# Side-chain swaps in a nanobody against Ehrlichia CyaY

The target was the iron donor protein CyaY from Ehrlichia.

Target sequence: MSNSLCISDFQSLSYNLLNTLTEMIDKVDIDGVLECENYDGVVKISDSQGNVYVINKHEPSMQIWIASPISGSVRFSYDESSNTWISDKNDELFDFLRSEIRILFDIVI

Starting nanobody, numbered sequentially along the chain: QVQLQESGGGLVQPGGSLRLSCAASGFTFSDNDMYWVRQAPEKGLEWVSTINADDGSTYYKESVKGRFTVSRDNAKNTLYLQMNSLKPEDAAQYYCATIIKSGPHSRTDYRGQGTQVTVSS

Modelled complex:
């Protein structure tokens, strides 16, 4: 099966993904333990204890790259059949972040 | 049934050492990354260390690098944390944790009951 995703599709999908992540974290972080910044295609999620996630779009590969403090670098490609972002290890992006954010911050997204 | 049981906590003086253990059952221990997290009173959870299942790579929070060593014994289904040069800020309830994956949309996190580490002068 071929991936027919073009760069303009990627730009729209990645923009929506990054905004959705920011909104989800702002909504559930009632106690304000996280700082979430979203600018210029990069989302940074951090706490006061030095834990930092960096989530950015990578246009040359049409991927979302996540630098995780506990898993290292993980790269996600858009899968058109499921309409989700999937990693090389077959993890869905929101499930990946949900499980790690639960472990690190005791926050459910 | 997944179970994680921490042990080895206690009272230690600054500069002292402790070795924590986490006995695991109910899942294939050797297939799963393992984590140590901790929680001080009135504080949120803080990640301490990771050991990968695939290649045995280890990762540490910057404040514990050089002082803490995570290891595992897959034959005994046991995770360890060697804590040296302990400081008062290391005092916390320590938990082992894992994430068990059964598909791209099925990831479940588990955390044990914890073991208390107290550092007093």
């Amino acid at each position: 099966m071929s991936n027919s995703l073009c760069i303009s599709d990627f730009q729209s999908l990645s923009y929506n993904l990054l905004n959705t992540l920011t909104e989800m974290i702002d909504k559930v972080d009632i106690d304000g333990v996280l700082e979430c910044e979203n600018y210029d295609g990069v989302v940074k999620i951090s706490d006061s204890q030095g834990n930092v996630y960096v989530i950015n779009k990578h246009e040359p590969s049409m991927q979302i790259w996540i630098a995780s403090p506990i898993s290292g670098s993980v790269r996600f490609s858009y899968d058109e059949s499921s309409n989700t972002w999937i990693s090389d290890k077959n993890d869905e992006l929101f499930d990946f972040l949900r499980s790690e954010i639960r472990i690190l911050f005791d926050i459910v997204i | 049934q997944v179970q994680l049981q921490e042990s080895g906590g206690g009272l230690v003086q600054p500069g002292g050492s402790l070795r924590l253990s986490c006995a695991a059952s109910g899942f294939t221990f050797s297939d799963n990354d393992m984590y140590w997290v901790r929680q001080a009173p009135e504080k949120g959870l803080e990640w301490v260390s990771t050991i990968n299942a695939d290649d045995g790579s280890t990762y540490y929070k910057e404040s514990v690098k050089g002082r803490f060593t995570v290891s595992r014994d897959n034959a005994k289904n046991t995770l360890y944390l060697q804590m040296n040069s302990l400081k008062p800020e290391d005092a916390a309830q320590y938990y082992c944790a894992t994430i068990i994956k059964s598909g791209p949309h099925s990831r479940t996190d588990y955390r044990g009951q914890g073991t208390q580490v107290t550092v007093s002068s």

All structures and effects on binding described here were computed, not measured in a laboratory.

## Step 1: Positions 59, 99 and 104

The first variant swapped tyrosine 59 to serine, isoleucine 99 to aspartate and proline 104 to leucine. The predicted verdict was a greatly impaired binder.

Binder Ile99 had rested against target Ser99, Glu100 and Ile103, and binder Pro104 against target Asn90. The variant could not be placed reliably. A negative charge near target Glu100 may have hurt, but no swap was tested alone.

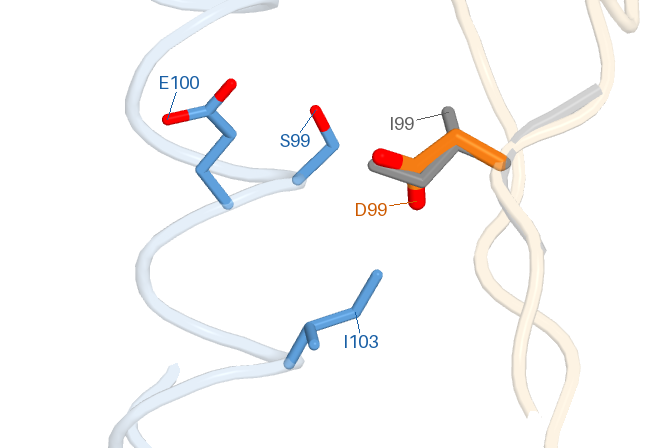
Isoleucine 99 (gray) to aspartate (orange), overlaid on the earlier pose, with target Ser99, Glu100 and Ile103 (blue). These views use one predicted model apiece and draw its polar contacts as dashes; some don't hold up in repeat predictions, and the text doesn't count them.

## Step 2: Position 107

The starting binder was altered by swapping arginine 107 to leucine. Its modelled grip stayed about the same.

Leucine gave up arginine's salt bridge to target Asp91 and hydrogen bond to target Ser99, but lay against target Asp91, Asp95 and Phe96. The charge therefore seemed dispensable. The swap was not kept.

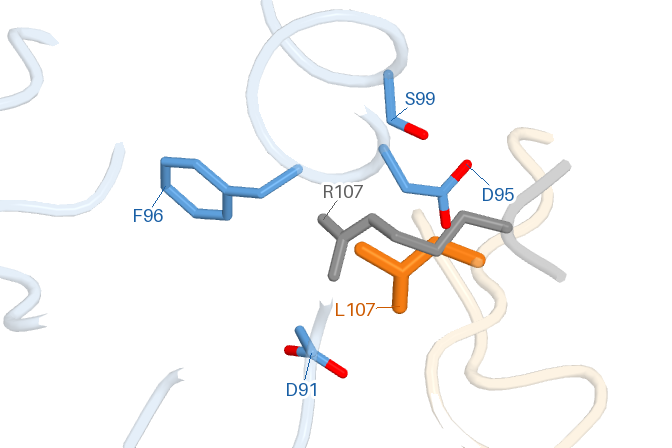
Arginine 107 to leucine, with target Asp91, Asp95, Phe96 and Ser99.

## Step 3: Positions 33 and 99

Aspartate 33 to asparagine and isoleucine 99 to valine were assessed together. The variant far outperformed the start in the predictions and became the best design so far.

Binder residue 33 made no steady contact in either form, and the smaller valine touched only target Ser99. The pose shifted: binder Asn52 hydrogen-bonded to the backbone of target Ser71, and binder Tyr59 settled against target Ile70 and Ser71. Trimming residue 99 may have allowed this, though removing the charge at 33 could also have mattered.

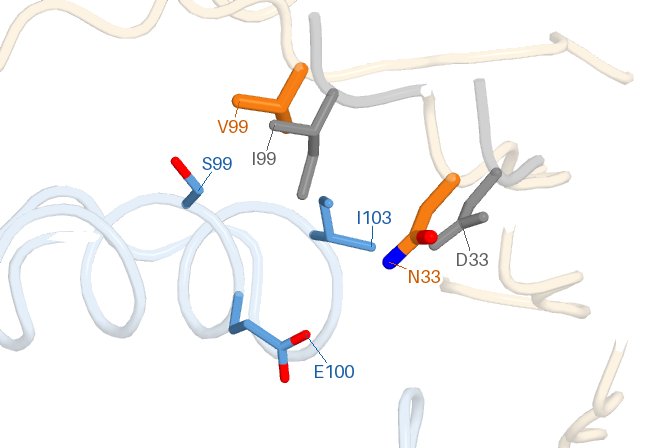
Isoleucine 99 to valine and aspartate 33 to asparagine, with target Ser99, Glu100 and Ile103.

## Step 4: Positions 52, 54 and 99

For asparagine 52 to lysine, aspartate 54 to glutamate and valine 99 to histidine, the direction of predicted binding was steeply downward.

No dependable pose emerged. Histidine may have crowded the target helix at Ser99, or lysine may have broken the bond to target Ser71.

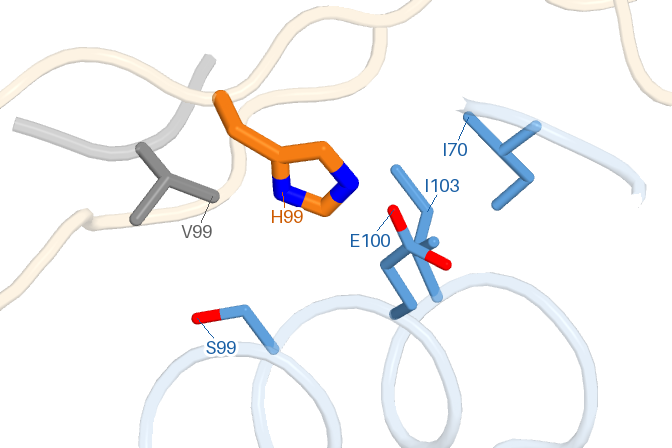
Valine 99 to histidine, with target Ile70, Ser99, Glu100 and Ile103.

## Step 5: Position 52

Under the lone swap of asparagine 52 to leucine, predicted affinity went down sharply.

Leucine still touched target Ser71 but could not hydrogen-bond to its backbone. Since the two side chains are similar in size, the polar amide was probably what mattered.

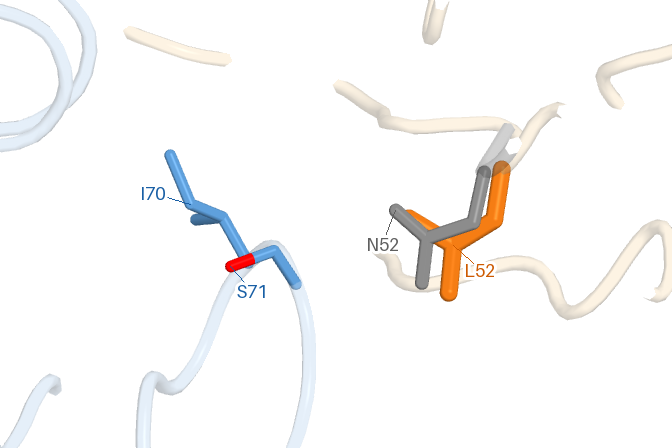
Asparagine 52 to leucine, with target Ile70 and Ser71.

## Step 6: Position 107

The next variant swapped arginine 107 to asparagine. The computed verdict was an improved binder, which became the best design so far.

The salt bridge to target Asp91 gave way to hydrogen bonds with target Ser99 and the backbone of target Asp95. Binder His105 also gained contact with that aspartate. A short polar side chain apparently suited this helix.

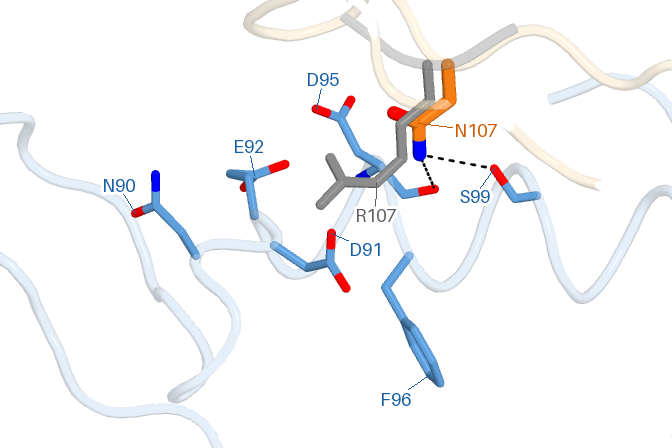
Arginine 107 to asparagine, with target Asp91, Asp95 and Ser99.

## Step 7: Position 52

The updated binder was altered by swapping asparagine 52 to leucine. Its predicted grip loosened.

The bond to the backbone of target Ser71 vanished again. Binder Trp47 also lost target Ile103, and binder Asn107 lost its bond to target Asp95, suggesting that residue 52 helped seat the wider interface.

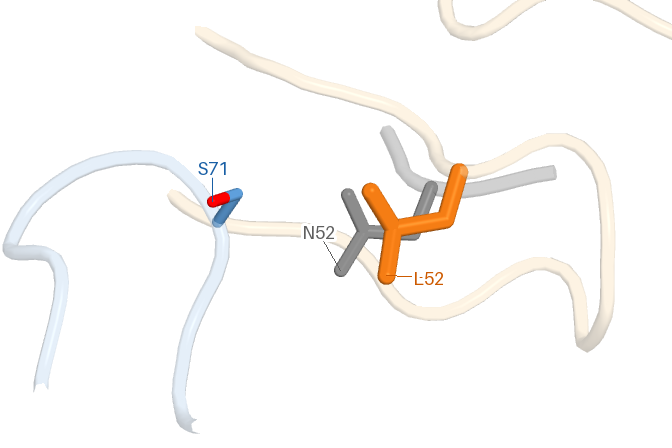
Asparagine 52 to leucine, with target Ser71.

## Step 8: Positions 50 and 54

Threonine 50 to alanine and aspartate 54 to glutamate were assessed. In the predictions, the variant fell far short of the best design so far.

Binder Thr50 had hydrogen-bonded to the backbone of target Ile70, and binder Asp54 had formed a salt bridge with target Lys89. Alanine lacks the hydroxyl and glutamate holds its charge farther out. Either could have hurt, and the pose was too uncertain to tell.

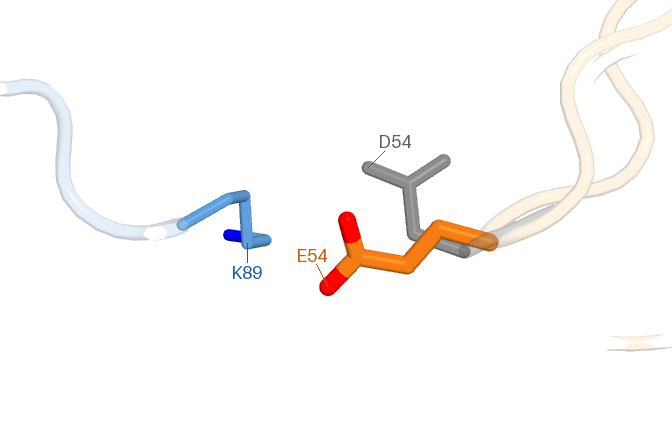
Aspartate 54 to glutamate, with target Lys89.

## Step 9: Positions 52, 106 and 107

With asparagine 52 to leucine, serine 106 to glycine and asparagine 107 to arginine, computed binding moved steeply downward.

The variant found no reliable placement. Binder Ser106 had made no steady contact, but the other swaps repeated a harmful change and undid a helpful one, plausibly explaining the loss.

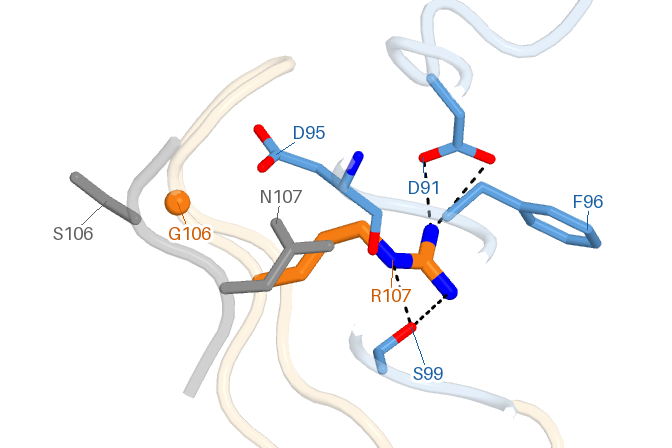
Asparagine 107 to arginine and serine 106 to glycine, with target Asp91, Asp95, Phe96 and Ser99.

## Step 10: Positions 59 and 107

Under tyrosine 59 to leucine and asparagine 107 to arginine, expected affinity dropped greatly.

Arginine regained its salt bridge to target Asp91. However, tyrosine had covered target Ile70, Ser71 and Gly72, whereas leucine missed the glycine, and binder Asn52 lost its bond to this loop. A flat ring may fit the loop better than a branched chain.

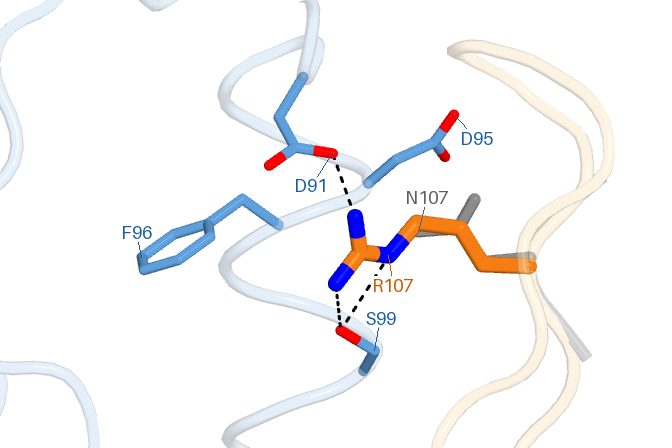
Asparagine 107 to arginine, with target Asp91, Asp95, Phe96 and Ser99.

## Step 11: Position 59

This variant swapped only tyrosine 59 to tryptophan. The predicted verdict was a severely impaired binder.

Tryptophan touched target Ser71 and Gly72 but lost target Ile70, and the hydrogen bond from binder Asn52 disappeared. Being aromatic was apparently not enough, perhaps because the larger ring displaced its neighbors.

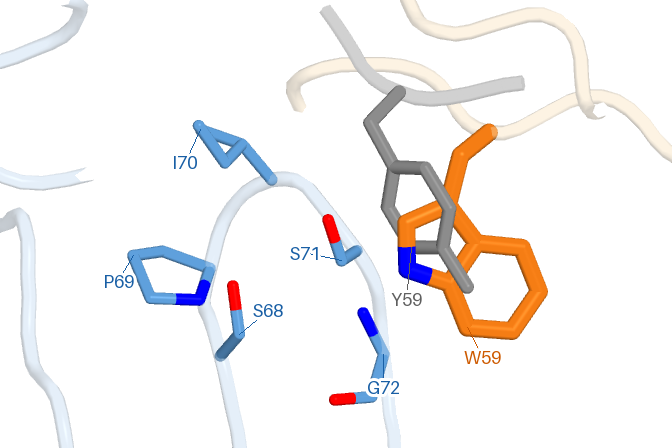
Tyrosine 59 to tryptophan, with target Ile70, Ser71 and Gly72.

## Step 12: Positions 35, 52 and 107

The binder was altered by tyrosine 35 to asparagine, asparagine 52 to alanine and asparagine 107 to tyrosine. Its modelled grip loosened greatly.

The swaps removed a ring that had leaned on target Ile103 and amides that had bonded to target Ser71, Asp95 and Ser99. No trustworthy pose remained, and the effects could not be separated.

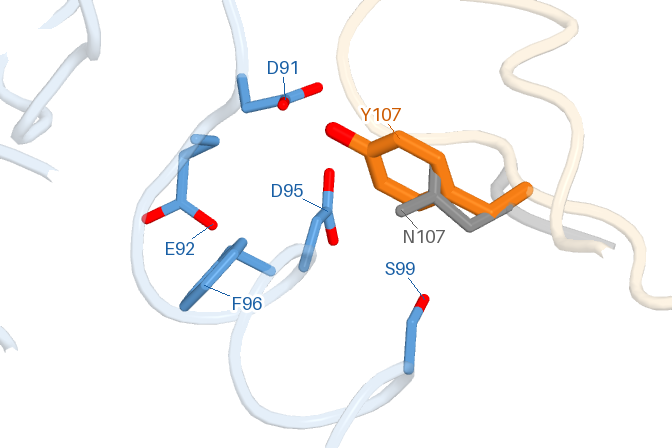
Asparagine 107 to tyrosine, overlaid on the earlier pose, with target Asp95, Phe96 and Ser99.

## Step 13: Positions 52 and 54

Asparagine 52 to serine and aspartate 54 to tryptophan were assessed. The variant was predicted to underperform the best design so far by a wide margin.

Its placement was uncertain. Serine may have been too short to reach target Ser71, and tryptophan had no charge to pair with target Lys89.

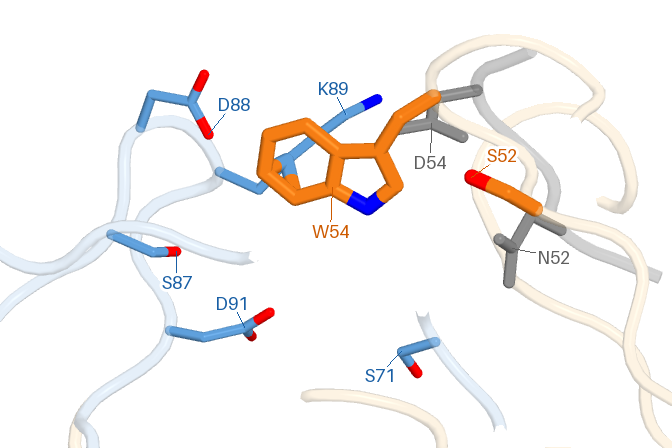
Aspartate 54 to tryptophan and asparagine 52 to serine, with target Ser71 and Lys89.

## Step 14: Positions 50 and 59

For threonine 50 to asparagine and tyrosine 59 to phenylalanine, predicted binding showed no clear movement.

Binder Asn50 preserved the hydrogen bond to the backbone of target Ile70, and binder Asn52 switched its bond to that same residue. Phenylalanine covered the same loop residues as tyrosine, suggesting that the ring mattered more than the hydroxyl. Neither swap was kept.

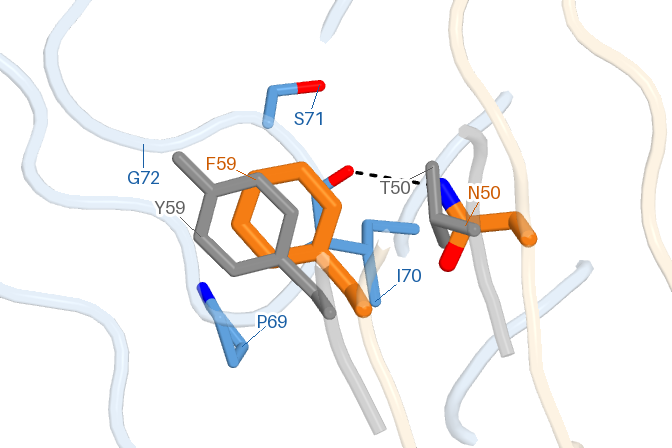
Tyrosine 59 to phenylalanine and threonine 50 to asparagine, with target Pro69, Ile70, Ser71 and Gly72.

## Step 15: Positions 97, 101 and 107

Under alanine 97 to leucine, lysine 101 to serine and asparagine 107 to arginine, predicted affinity went up. This became the best design so far.

Leucine pressed against target Ile103, which alanine had only grazed. Serine hydrogen-bonded to target Asp91, replacing lysine's bond to the backbone of target Asn90. Arginine formed a salt bridge with target Asp91 and lay along target Asp95 and Phe96. Fuller hydrophobic contact and less crowding of positive charges may both have helped, though neither was isolated.

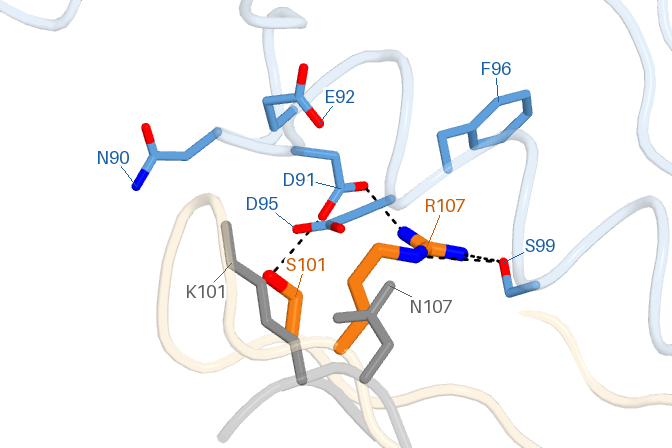
Asparagine 107 to arginine and lysine 101 to serine, with target Asn90, Asp91, Asp95 and Phe96.

## Step 16: Positions 59, 101 and 109

This variant swapped tyrosine 59 to leucine, serine 101 to lysine and aspartate 109 to glutamate. The computed verdict was a much poorer binder.

Leucine again missed target Gly72, and glutamate lost aspartate's salt bridge to target Arg102 despite having the same charge. Lysine formed a salt bridge with target Asp91, which apparently could not compensate.

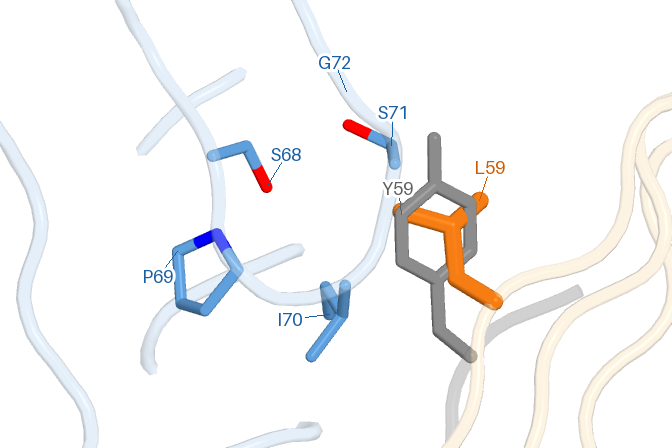
Tyrosine 59 to leucine, with target Ile70, Ser71 and Gly72.

## The resulting design

The best design overall came from step 15: QVQLQESGGGLVQPGGSLRLSCAASGFTFSDNNMYWVRQAPEKGLEWVSTINADDGSTYYKESVKGRFTVSRDNAKNTLYLQMNSLKPEDAAQYYCLTVISSGPHSRTDYRGQGTQVTVSS

It carried aspartate 33 to asparagine, alanine 97 to leucine, isoleucine 99 to valine and lysine 101 to serine, with residue 107 back at arginine. Its interface was confidently modelled, and its predicted binding was far better than at the start.

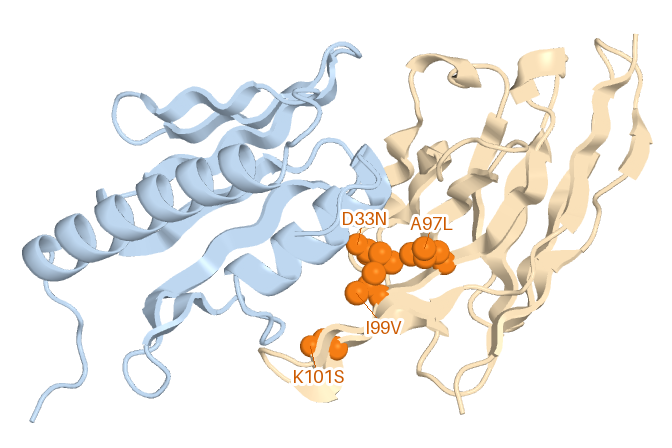
The final complex, with the target pale blue, the binder pale orange and side chains that differ from the start as orange spheres.

## What this target wants from a binder

At the target's Ile70–Gly72 loop, the predictions favored side chains that hydrogen-bond to backbone: threonine or asparagine at binder position 50 and asparagine at 52. They also favored a single aromatic ring at 59.

Along the target helix, they favored hydrophobic cover for target Ile103 from binder Tyr35, Trp47 and Leu97, with a compact valine at 99.

Binder Asp54 and Asp109 paired with target Lys89 and Arg102, respectively, while binder Ser101 and Arg107 shared target Asp91. Position 107 also accepted leucine, and asparagine beat arginine there as a lone swap. Binder Pro104 and His105 held target Glu92.

The predictions disfavored leucine at binder position 52 and tryptophan at 59. Leucine at 59, aspartate or histidine at 99, and replacements for Asp54 or Asp109 also looked worth avoiding, although these were tried only alongside other swaps.